Reading a nanobody interface on an RsbU N-terminal domain

The surface this nanobody covers is mostly helical, with an adjoining loop near the end of the target chain. It mixes charged side chains, many of them acidic, with nonpolar and aromatic ones. The target is an RsbU phosphoserine phosphatase N-terminal domain-containing protein from Actinomycetes, and the sequence used may be just one domain of it.

Target sequence: MSELDDLARSYRVGFLRYLARHEESALASGYELGRSAVVEGLSLLELARVHHEVLLEALQRTPAEDLAAVATGASEFLLEVLATYDMAQRGFRPG

Starting nanobody (VHH) sequence: QVQLVETGGGLVQAGGSLRLSCAASGRNIDIRIMAWFRQAPGTEREFVALISRAGSADYADSVKGRFVISRDNDKNMAYLQMNSLKSEDTAIYYCGAGVARRDSSGGLVYAGTYWGQGTQVTVSS

The two are predicted to dock like this:
Amino acid sequence: MSELDDLARSYRVGFLRYLARHEESALASGYELGRSAVVEGLSLLELARVHHEVLLEALQRTPAEDLAAVATGASEFLLEVLATYDMAQRGFRPG
Amino acid sequence: QVQLVETGGGLVQAGGSLRLSCAASGRNIDIRIMAWFRQAPGTEREFVALISRAGSADYADSVKGRFVISRDNDKNMAYLQMNSLKSEDTAIYYCGAGVARRDSSGGLVYAGTYWGQGTQVTVSS
């Protein structure tokens, strides 16, 4: 599915940027990824799979002393991505 | 603990305007997303508007072009400017927020989703 492939690619870019810079602009990109996923009707399970694959790649390149920091930053990015999913279960409907 | 308080509701004539405010309070909170929902008697709560921390907003189709959501991140405030009000806008309006807490190193930990008690908006014909 080209939309899921596009999501995976964009997720990787935003995720790695946030891990490197820890900036609000990178979190804003995470928000927009999650919002787009809700609009396009992508399942939360597919989003979680993308997150897992990107996180695993990042951890494989990370020195042992930095693993906790990378995992923490990954969780922060994921929380931002999930913001609109949370609102969708409460009645937010795009469009 | 996190509290959300809505103000600005009241009785207004059809075609009129009203501005709702939502104040969030709590220790070391960071509001990641803020939203307005409404509920008329005998109906389910319905989405009105939401806004991200960066200012990206979304609206229900029924209010697009008439309502404007905004936020002040420094004050933990959200606002809903309601213009061209119609009788079908009559409802209790609830502010909701997805909240994180900042720890001492600046990290974000999700604290939860919180709701205010609501403020009544009544539009008379």

All structures and outcomes here are computed predictions, with no experimental check behind them. Residues are numbered sequentially along each chain, without an antibody numbering scheme.

At the start, the binder's CDR1 sets Arg32 between the target's Glu24 and Glu80, and Ile33 against its Tyr31, Ala83 and Met87. CDR2 reaches the target's Glu32 and Arg35, while CDR3 meets Glu24, Glu76, Leu79 and Asp86. The binder's Phe37, Phe47 and Trp115, all in the framework, cover the target stretch from Arg90 to Phe92. Each variant is made from, and compared with, the best design so far, called the parent sequence.

1. The bottom line on I33M with R53K is much poorer predicted binding. In CDR1, Met33 keeps the target's Ala83 and Met87 but trades Tyr31 for Thr84. In CDR2, Lys53 rests against the target's Glu24, which Arg53 only grazes. The binder moves, and its Phe47, Leu50 and Asp58 all lose the target's Phe92. Uncovering that ring may be costly, though the two mutations cannot be judged separately.

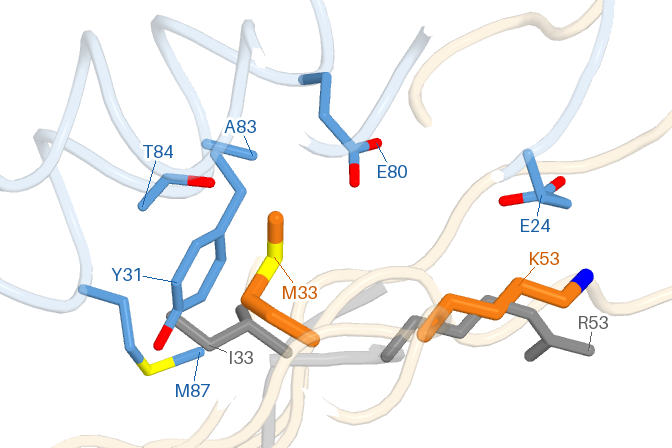
I33M and R53K near the target's Glu24, Tyr31, Ala83 and Met87, with old side chains gray, new ones orange and target residues blue. These views use one predicted model apiece and draw its polar contacts as dashes; a bond that most other predictions lack is treated as absent in the text.

2. I33V with S52V is predicted to impair binding severely. In the parent sequence, Ile33 and the CDR2 residue Ser52 both touch the target's Tyr31. Valine shortens the first and makes the second bulkier and nonpolar, which could spoil the fit around that ring. The variant cannot be placed reliably on the target, so there are no new contacts to test this idea against.

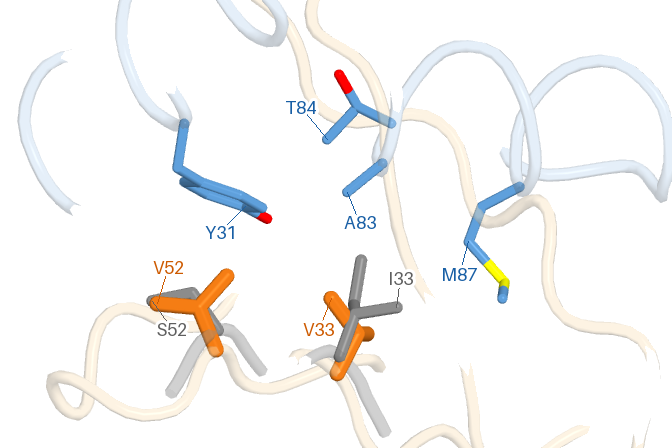
I33V and S52V laid onto the earlier design's pose, near the target's Tyr31, Ala83, Thr84 and Met87.

3. Under R32H, the interface is expected to become much weaker. Arg32 forms salt bridges with the target's Glu24 and Glu80, whereas His32 lies against Leu79 instead. The binder's Arg102 also switches from Glu24 to Glu76, and its Ile33 loses Tyr31. Histidine is shorter and mostly uncharged at neutral pH, so it is probably a poor substitute between two carboxylates.

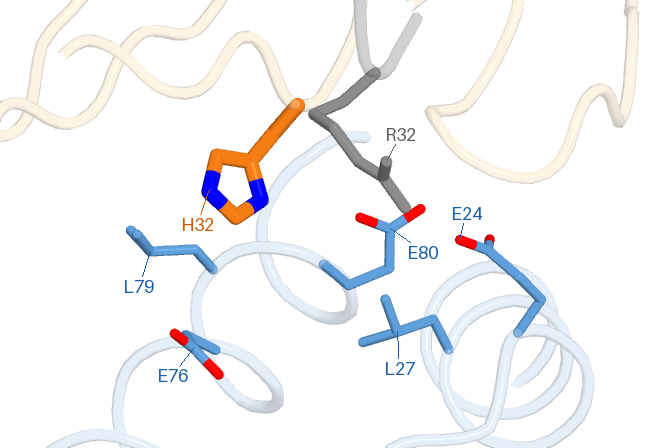
R32H with the target's Glu24, Leu27, Glu76, Leu79 and Glu80.

4. The G98Y variant looks, in prediction, like a better binder than the parent sequence. Gly98 in CDR3 has no side chain and only brushes the target's Met87. Tyr98 lays its ring against the target's Ala83 and Asp86 and hydrogen bonds to the backbone of Leu79, while the binder's Arg53 gains a salt bridge with Glu24. The tyrosine seems to fill unused space and supply a polar anchor as well. G98Y is carried forward.

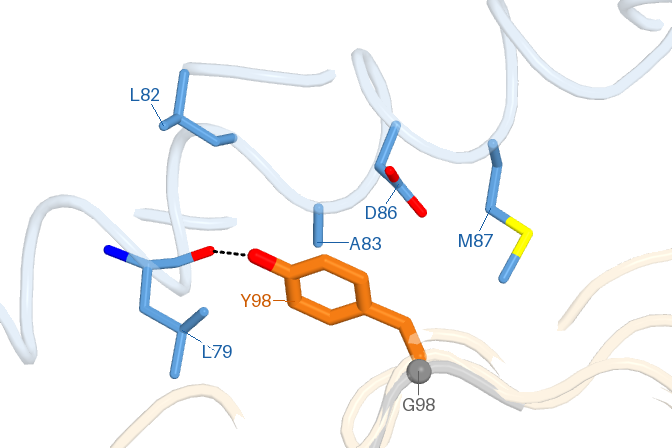
G98Y with the target's Leu79, Leu82, Ala83, Asp86 and Met87.

5. Judged against the parent sequence, the D103G variant's modelled hold on the target is firmer. Neither aspartate nor glycine at this CDR3 position makes a lasting target contact, but the neighbouring Arg102 gains a salt bridge with the target's Glu76. The effect is presumably indirect: removing a negative charge may ease the approach to an acidic surface, or glycine may let the loop settle differently. D103G joins the parent sequence.

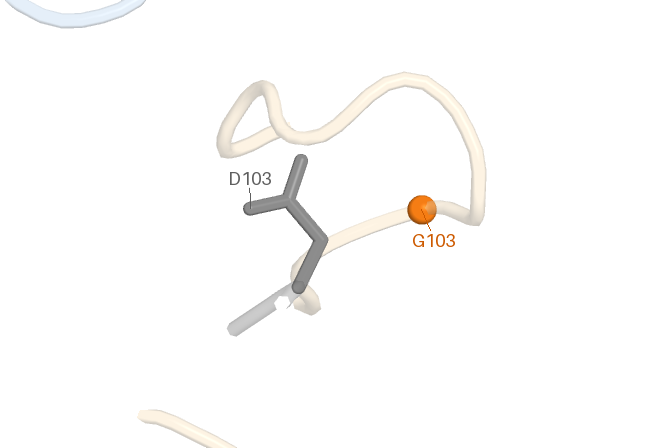
D103G, with the old binder laid onto the new pose and no target residue close enough to draw.

6. For L108F, the predicted consequence is that binding worsens sharply. Leu108 in CDR3 leans on the target's Glu76 and hydrogen bonds to it through the backbone. Phe108 keeps both interactions and adds the target's Leu27 and Leu79. However, the binder repositions, with its Phe37 leaving Arg90 and its Leu50 leaving Met87 and Phe92. The local gain appears to be paid for across the interface.

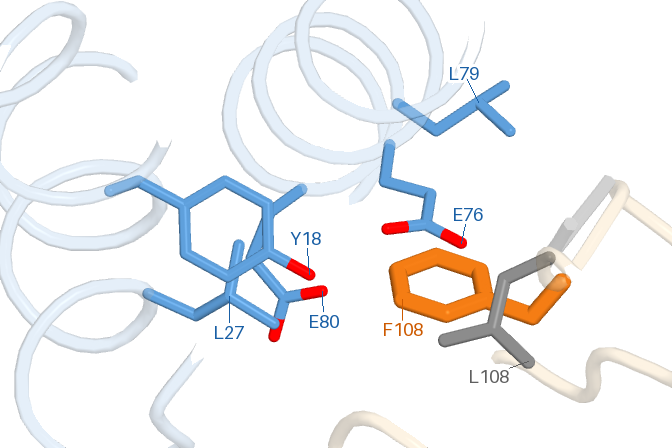
L108F with the target's Tyr18, Leu27, Glu76, Leu79 and Glu80.

7. The bottom line on S56N with D58S is a large predicted loss of binding. In CDR2, Ser56 hydrogen bonds to the target's Glu32, whereas Asn56 touches Ala28. Asp58 pairs with the target's Arg35 and contacts Phe92, whereas Ser58 offers Arg35 only a neutral hydrogen bond. The binder also slides, losing its own Phe47 contact with Phe92 and Leu50 contact with Met87. The missing charge pair is a plausible cause, but it is not isolated here.

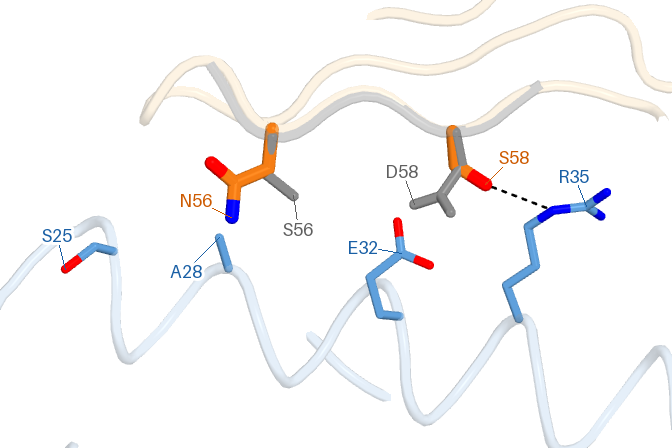
S56N and D58S, with the old binder laid onto the new pose, near the target's Ala28, Glu32 and Arg35.

8. G106N is expected to impair binding a great deal. Both glycine and asparagine at this CDR3 position only skim the target's Glu76, and the binder's Ser56 gains a contact with Tyr31. These contacts do not explain the result. The loop may depend on glycine's backbone freedom here.

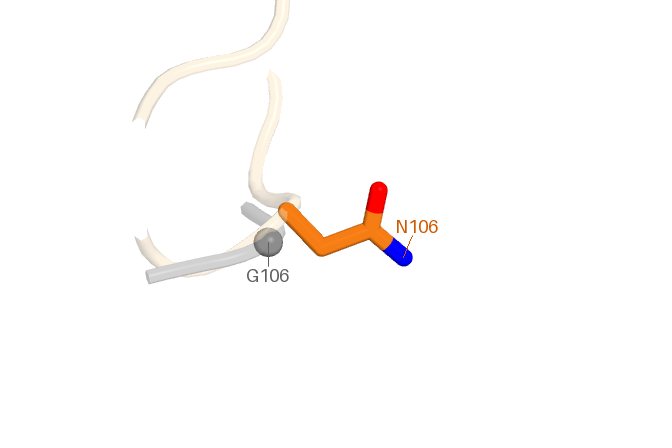
G106N, with no target residue close enough to draw.

9. Under R53P, the modelled interface becomes far weaker. The binder's Arg53 has a salt bridge with the target's Glu24, which Pro53 hardly reaches. The binder sits differently, its Phe37 losing Arg90 and its Leu50 losing Met87. Proline removes the positive charge and restricts the CDR2 backbone, and either could contribute.

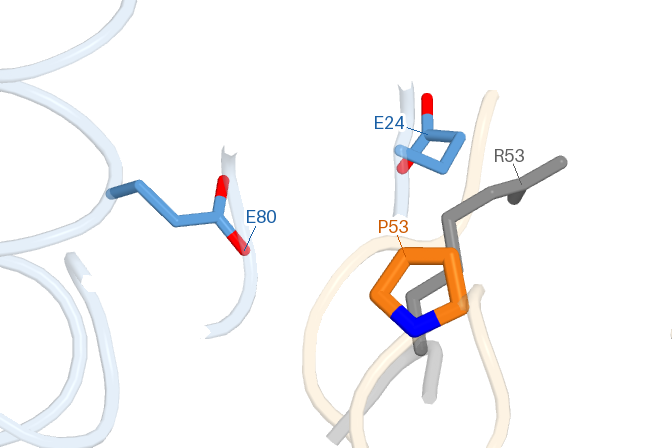
R53P with the target's Glu24 and Glu80.

10. The I33W variant looks like a much worse binder than the parent sequence in the model. Trp33 keeps the target's Ala83 and Met87 but loses Tyr31. In CDR3, Tyr98 loses its hydrogen bond to the target's Leu79 and its contact with Asp86, and Thr113 loses its hydrogen bond to Asp86. The large indole may be prising this part of the interface apart.

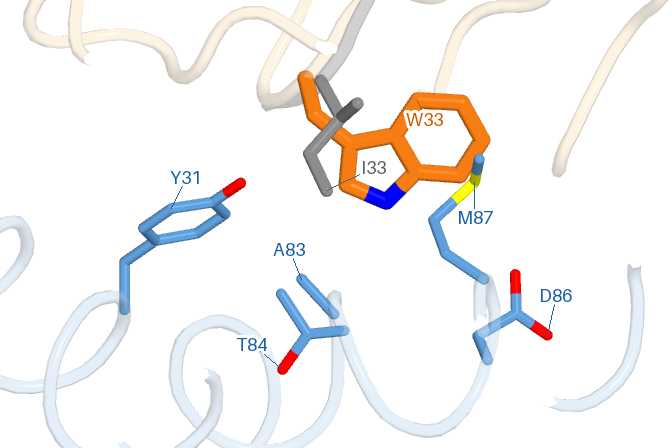
I33W with the target's Tyr31, Ala83, Thr84, Asp86 and Met87.

11. Judged against the parent sequence, the I33S variant's predicted hold is far looser. Where Ile33 fits against the target's Tyr31, Ala83 and Met87, Ser33 makes only glancing contact with Tyr31, Thr84 and Met87. The binder's Phe47 and Leu50 also release Phe92, and its Phe37 releases Arg90. A small polar side chain probably leaves this largely nonpolar patch underfilled.

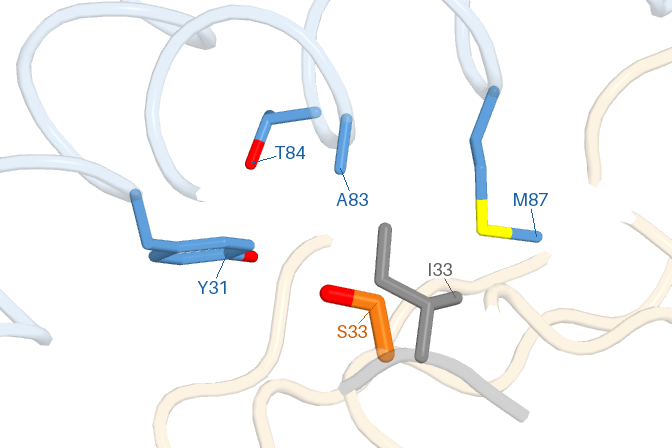
I33S with the target's Tyr31, Ala83, Thr84 and Met87.

12. With Y98R and S105Y, binding is predicted to worsen. Arg98 keeps tyrosine's hydrogen bond to the target's Leu79 backbone and its contacts with Ala83 and Asp86. It adds a salt bridge with Asp86 but no longer nestles against Leu79. Tyr105, also in CDR3, grazes the target's Thr72, where serine has no steady partner. The binder's Thr113 loses Asp86 and its Trp115 loses Arg90, so the new charge pair may come at the expense of existing contacts. Either mutation could be responsible.

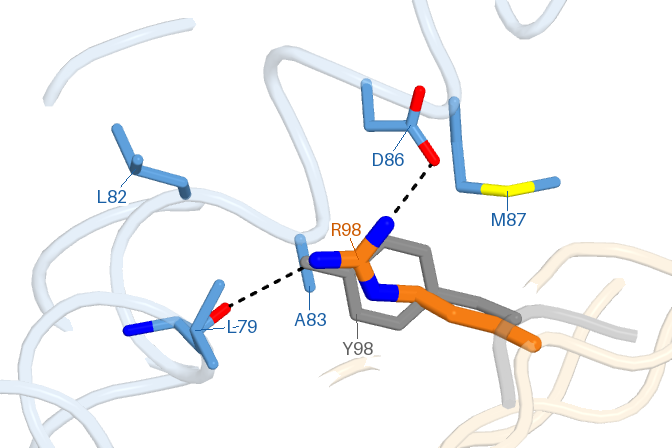
Y98R with the target's Leu79, Leu82, Ala83, Asp86 and Met87.

13. The bottom line on R53N is far poorer computed binding. Asn53 replaces arginine's salt bridge to the target's Glu24 with a hydrogen bond, and the binder's Arg102 moves from Glu76 to Glu24. Asparagine does not constrain the backbone as proline does, so the two results together suggest that arginine's charge and reach matter here.

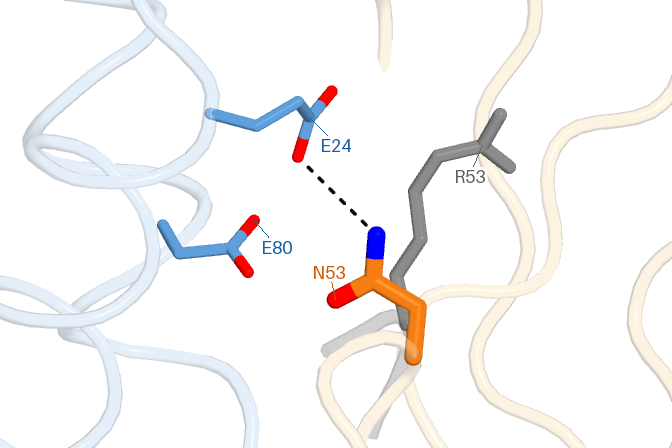
R53N with the target's Glu24 and Glu80.

14. A100L with G107A is predicted to improve binding. In CDR3, Leu100 settles against the target's Leu79, which Ala100 scarcely meets. Ala107, like the glycine it replaces, only brushes the target's Thr72 and Glu76. The binder's Tyr110 gives up Leu79, and its Arg102 loses the Glu76 salt bridge, which thus seems dispensable. Leucine against leucine is an attractive explanation, although alanine could also help by stiffening the loop. Both mutations are carried forward.

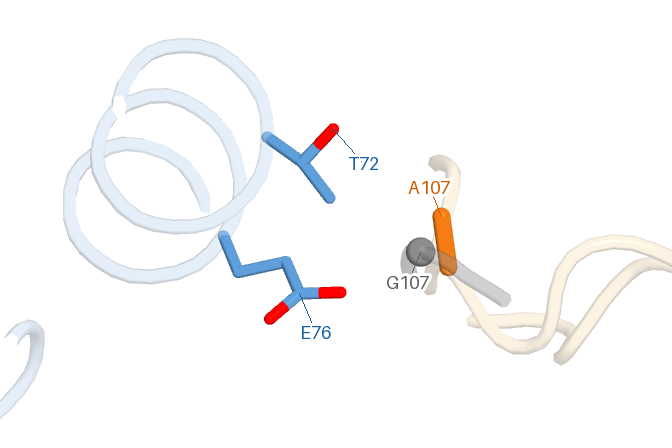
G107A with the target's Thr72 and Glu76.

15. Under D58W with Y98F, the interface is expected to weaken greatly. Trp58 spreads over the target's Arg35, Val38, Val39 and Thr84, but loses aspartate's salt bridge to Arg35 and its contact with Phe92. Phe98 keeps the target's Ala83 and Asp86 and adds Met87, yet has no hydroxyl to bond to the Leu79 backbone. The binder's Phe37 and Leu50 also lose Arg90 and Met87, respectively. Added nonpolar contact apparently fails to compensate, though the cost cannot be divided between the mutations.

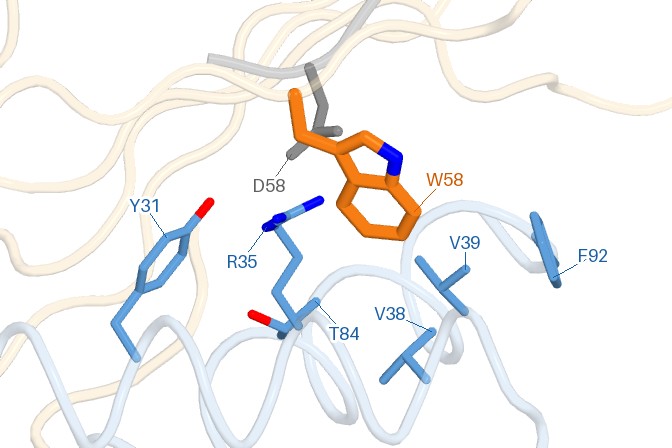
D58W with the target's Tyr31, Arg35, Val38, Val39, Thr84 and Phe92.

16. The I33F variant looks like a far worse predicted binder than the parent sequence. Phe33 touches the same target residues as isoleucine, namely Tyr31, Ala83 and Met87, and the binder's Trp115 gains Met87. The contacts alone do not account for the drop. With the tryptophan and serine results, it suggests that the site is sensitive to shape as well as hydrophobicity.

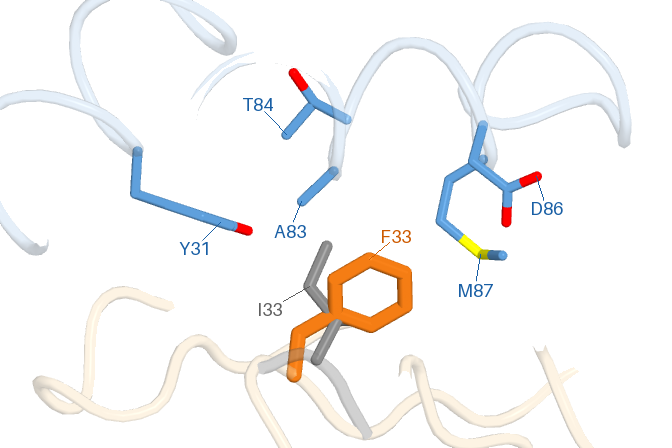
I33F with the target's Tyr31, Ala83, Thr84, Asp86 and Met87.

17. Judged against the parent sequence, the variant with R32Y and R53K has a much looser predicted hold. The two arginines normally engage the target's Glu24, and Arg32 also pairs with Glu80. Tyrosine removes one positive charge, while lysine keeps the other but offers fewer hydrogen bond donors. No dependable binding arrangement emerges, so disruption of this charged cluster is only an inference.

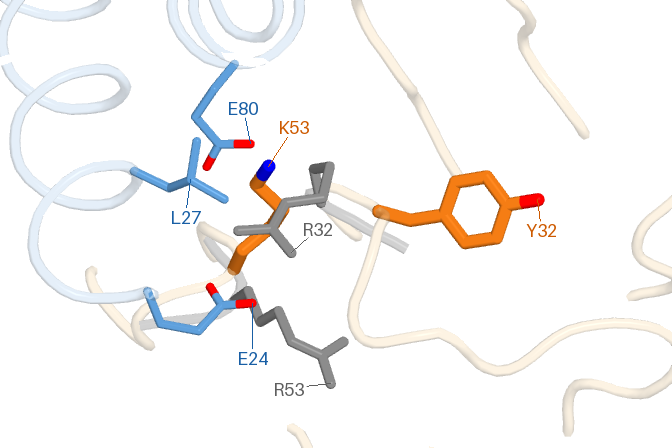
R32Y and R53K laid onto the earlier design's pose, near the target's Glu24, Leu27 and Glu80.

18. For S56I, the prediction is that binding holds about level. Ile56 gives up serine's hydrogen bond to the target's Glu32 and instead lies against Tyr31 and Glu32, while the binder's Tyr110 regains Leu79. Nonpolar contact may roughly repay the lost bond. The parent sequence keeps its serine.

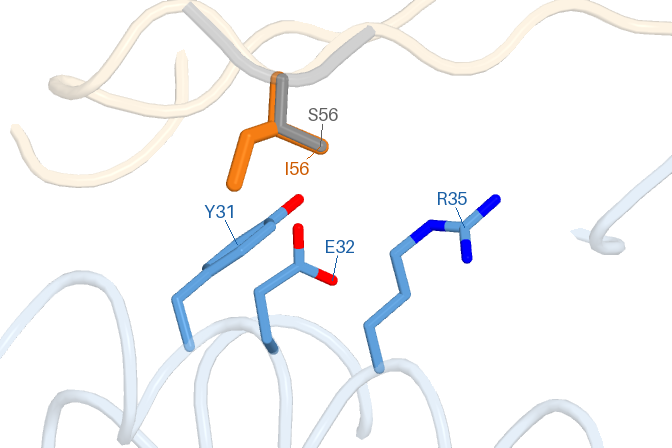
S56I with the target's Tyr31, Glu32 and Arg35.

19. The bottom line on L108Y is that predicted binding is essentially unaffected. Tyr108 preserves leucine's contact and backbone hydrogen bond with the target's Glu76, and the binder's Ile33 gains Thr84. Ring size alone therefore cannot explain the L108F result. Tyrosine's hydroxyl may discourage the move toward the target's Leu27 and Leu79, although the parent sequence has also changed in between. Leucine is retained.

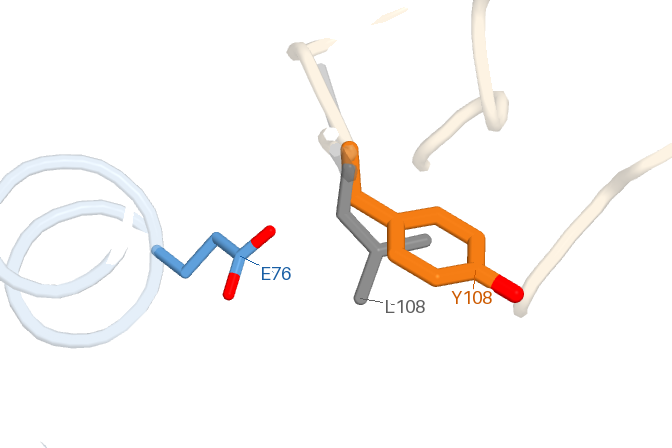
L108Y with the target's Glu76.

The best design overall is variant 14, which carries G98Y, A100L, D103G and G107A, all in CDR3. It is predicted to bind far better than the starting nanobody, and its interface is modelled with confidence.

Final sequence: QVQLVETGGGLVQAGGSLRLSCAASGRNIDIRIMAWFRQAPGTEREFVALISRAGSADYADSVKGRFVISRDNDKNMAYLQMNSLKSEDTAIYYCGAYVLRRGSSGALVYAGTYWGQGTQVTVSS

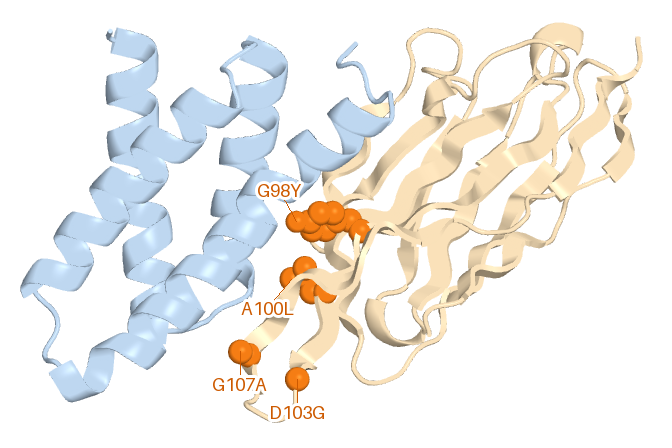
The whole final complex, with the target pale blue, the binder pale orange and side chains that differ from the start as orange spheres.

The predictions favor a binder that meets the target's Glu24 and Glu80 with long, positive side chains, here Arg32 and Arg53. Against the target's Tyr31, Ala83 and Met87, they favor isoleucine at position 33 over every alternative tried. Along the target's helix from Leu79 to Asp86, they favor Tyr98, with its ring and hydrogen bond, and Leu100, which was tested only together with Ala107. Asp58 opposite the target's Arg35 also appears worth keeping, though it was never changed alone. In the CDR3 loop, the predictions prefer glycine to aspartate at 103 and to asparagine at 106. Position 56 accepts serine or isoleucine, and position 108 accepts leucine or tyrosine.

They disfavor neutralizing the two arginines, placing an aromatic or small polar side chain at 33, and using phenylalanine at 108. More broadly, they favor leaving the binder's Phe37, Phe47, Leu50, Thr113 and Trp115 seated on the target's Asp86, Met87 and Arg90 to Phe92, since many of the poorer variants lose contacts there even while gaining others.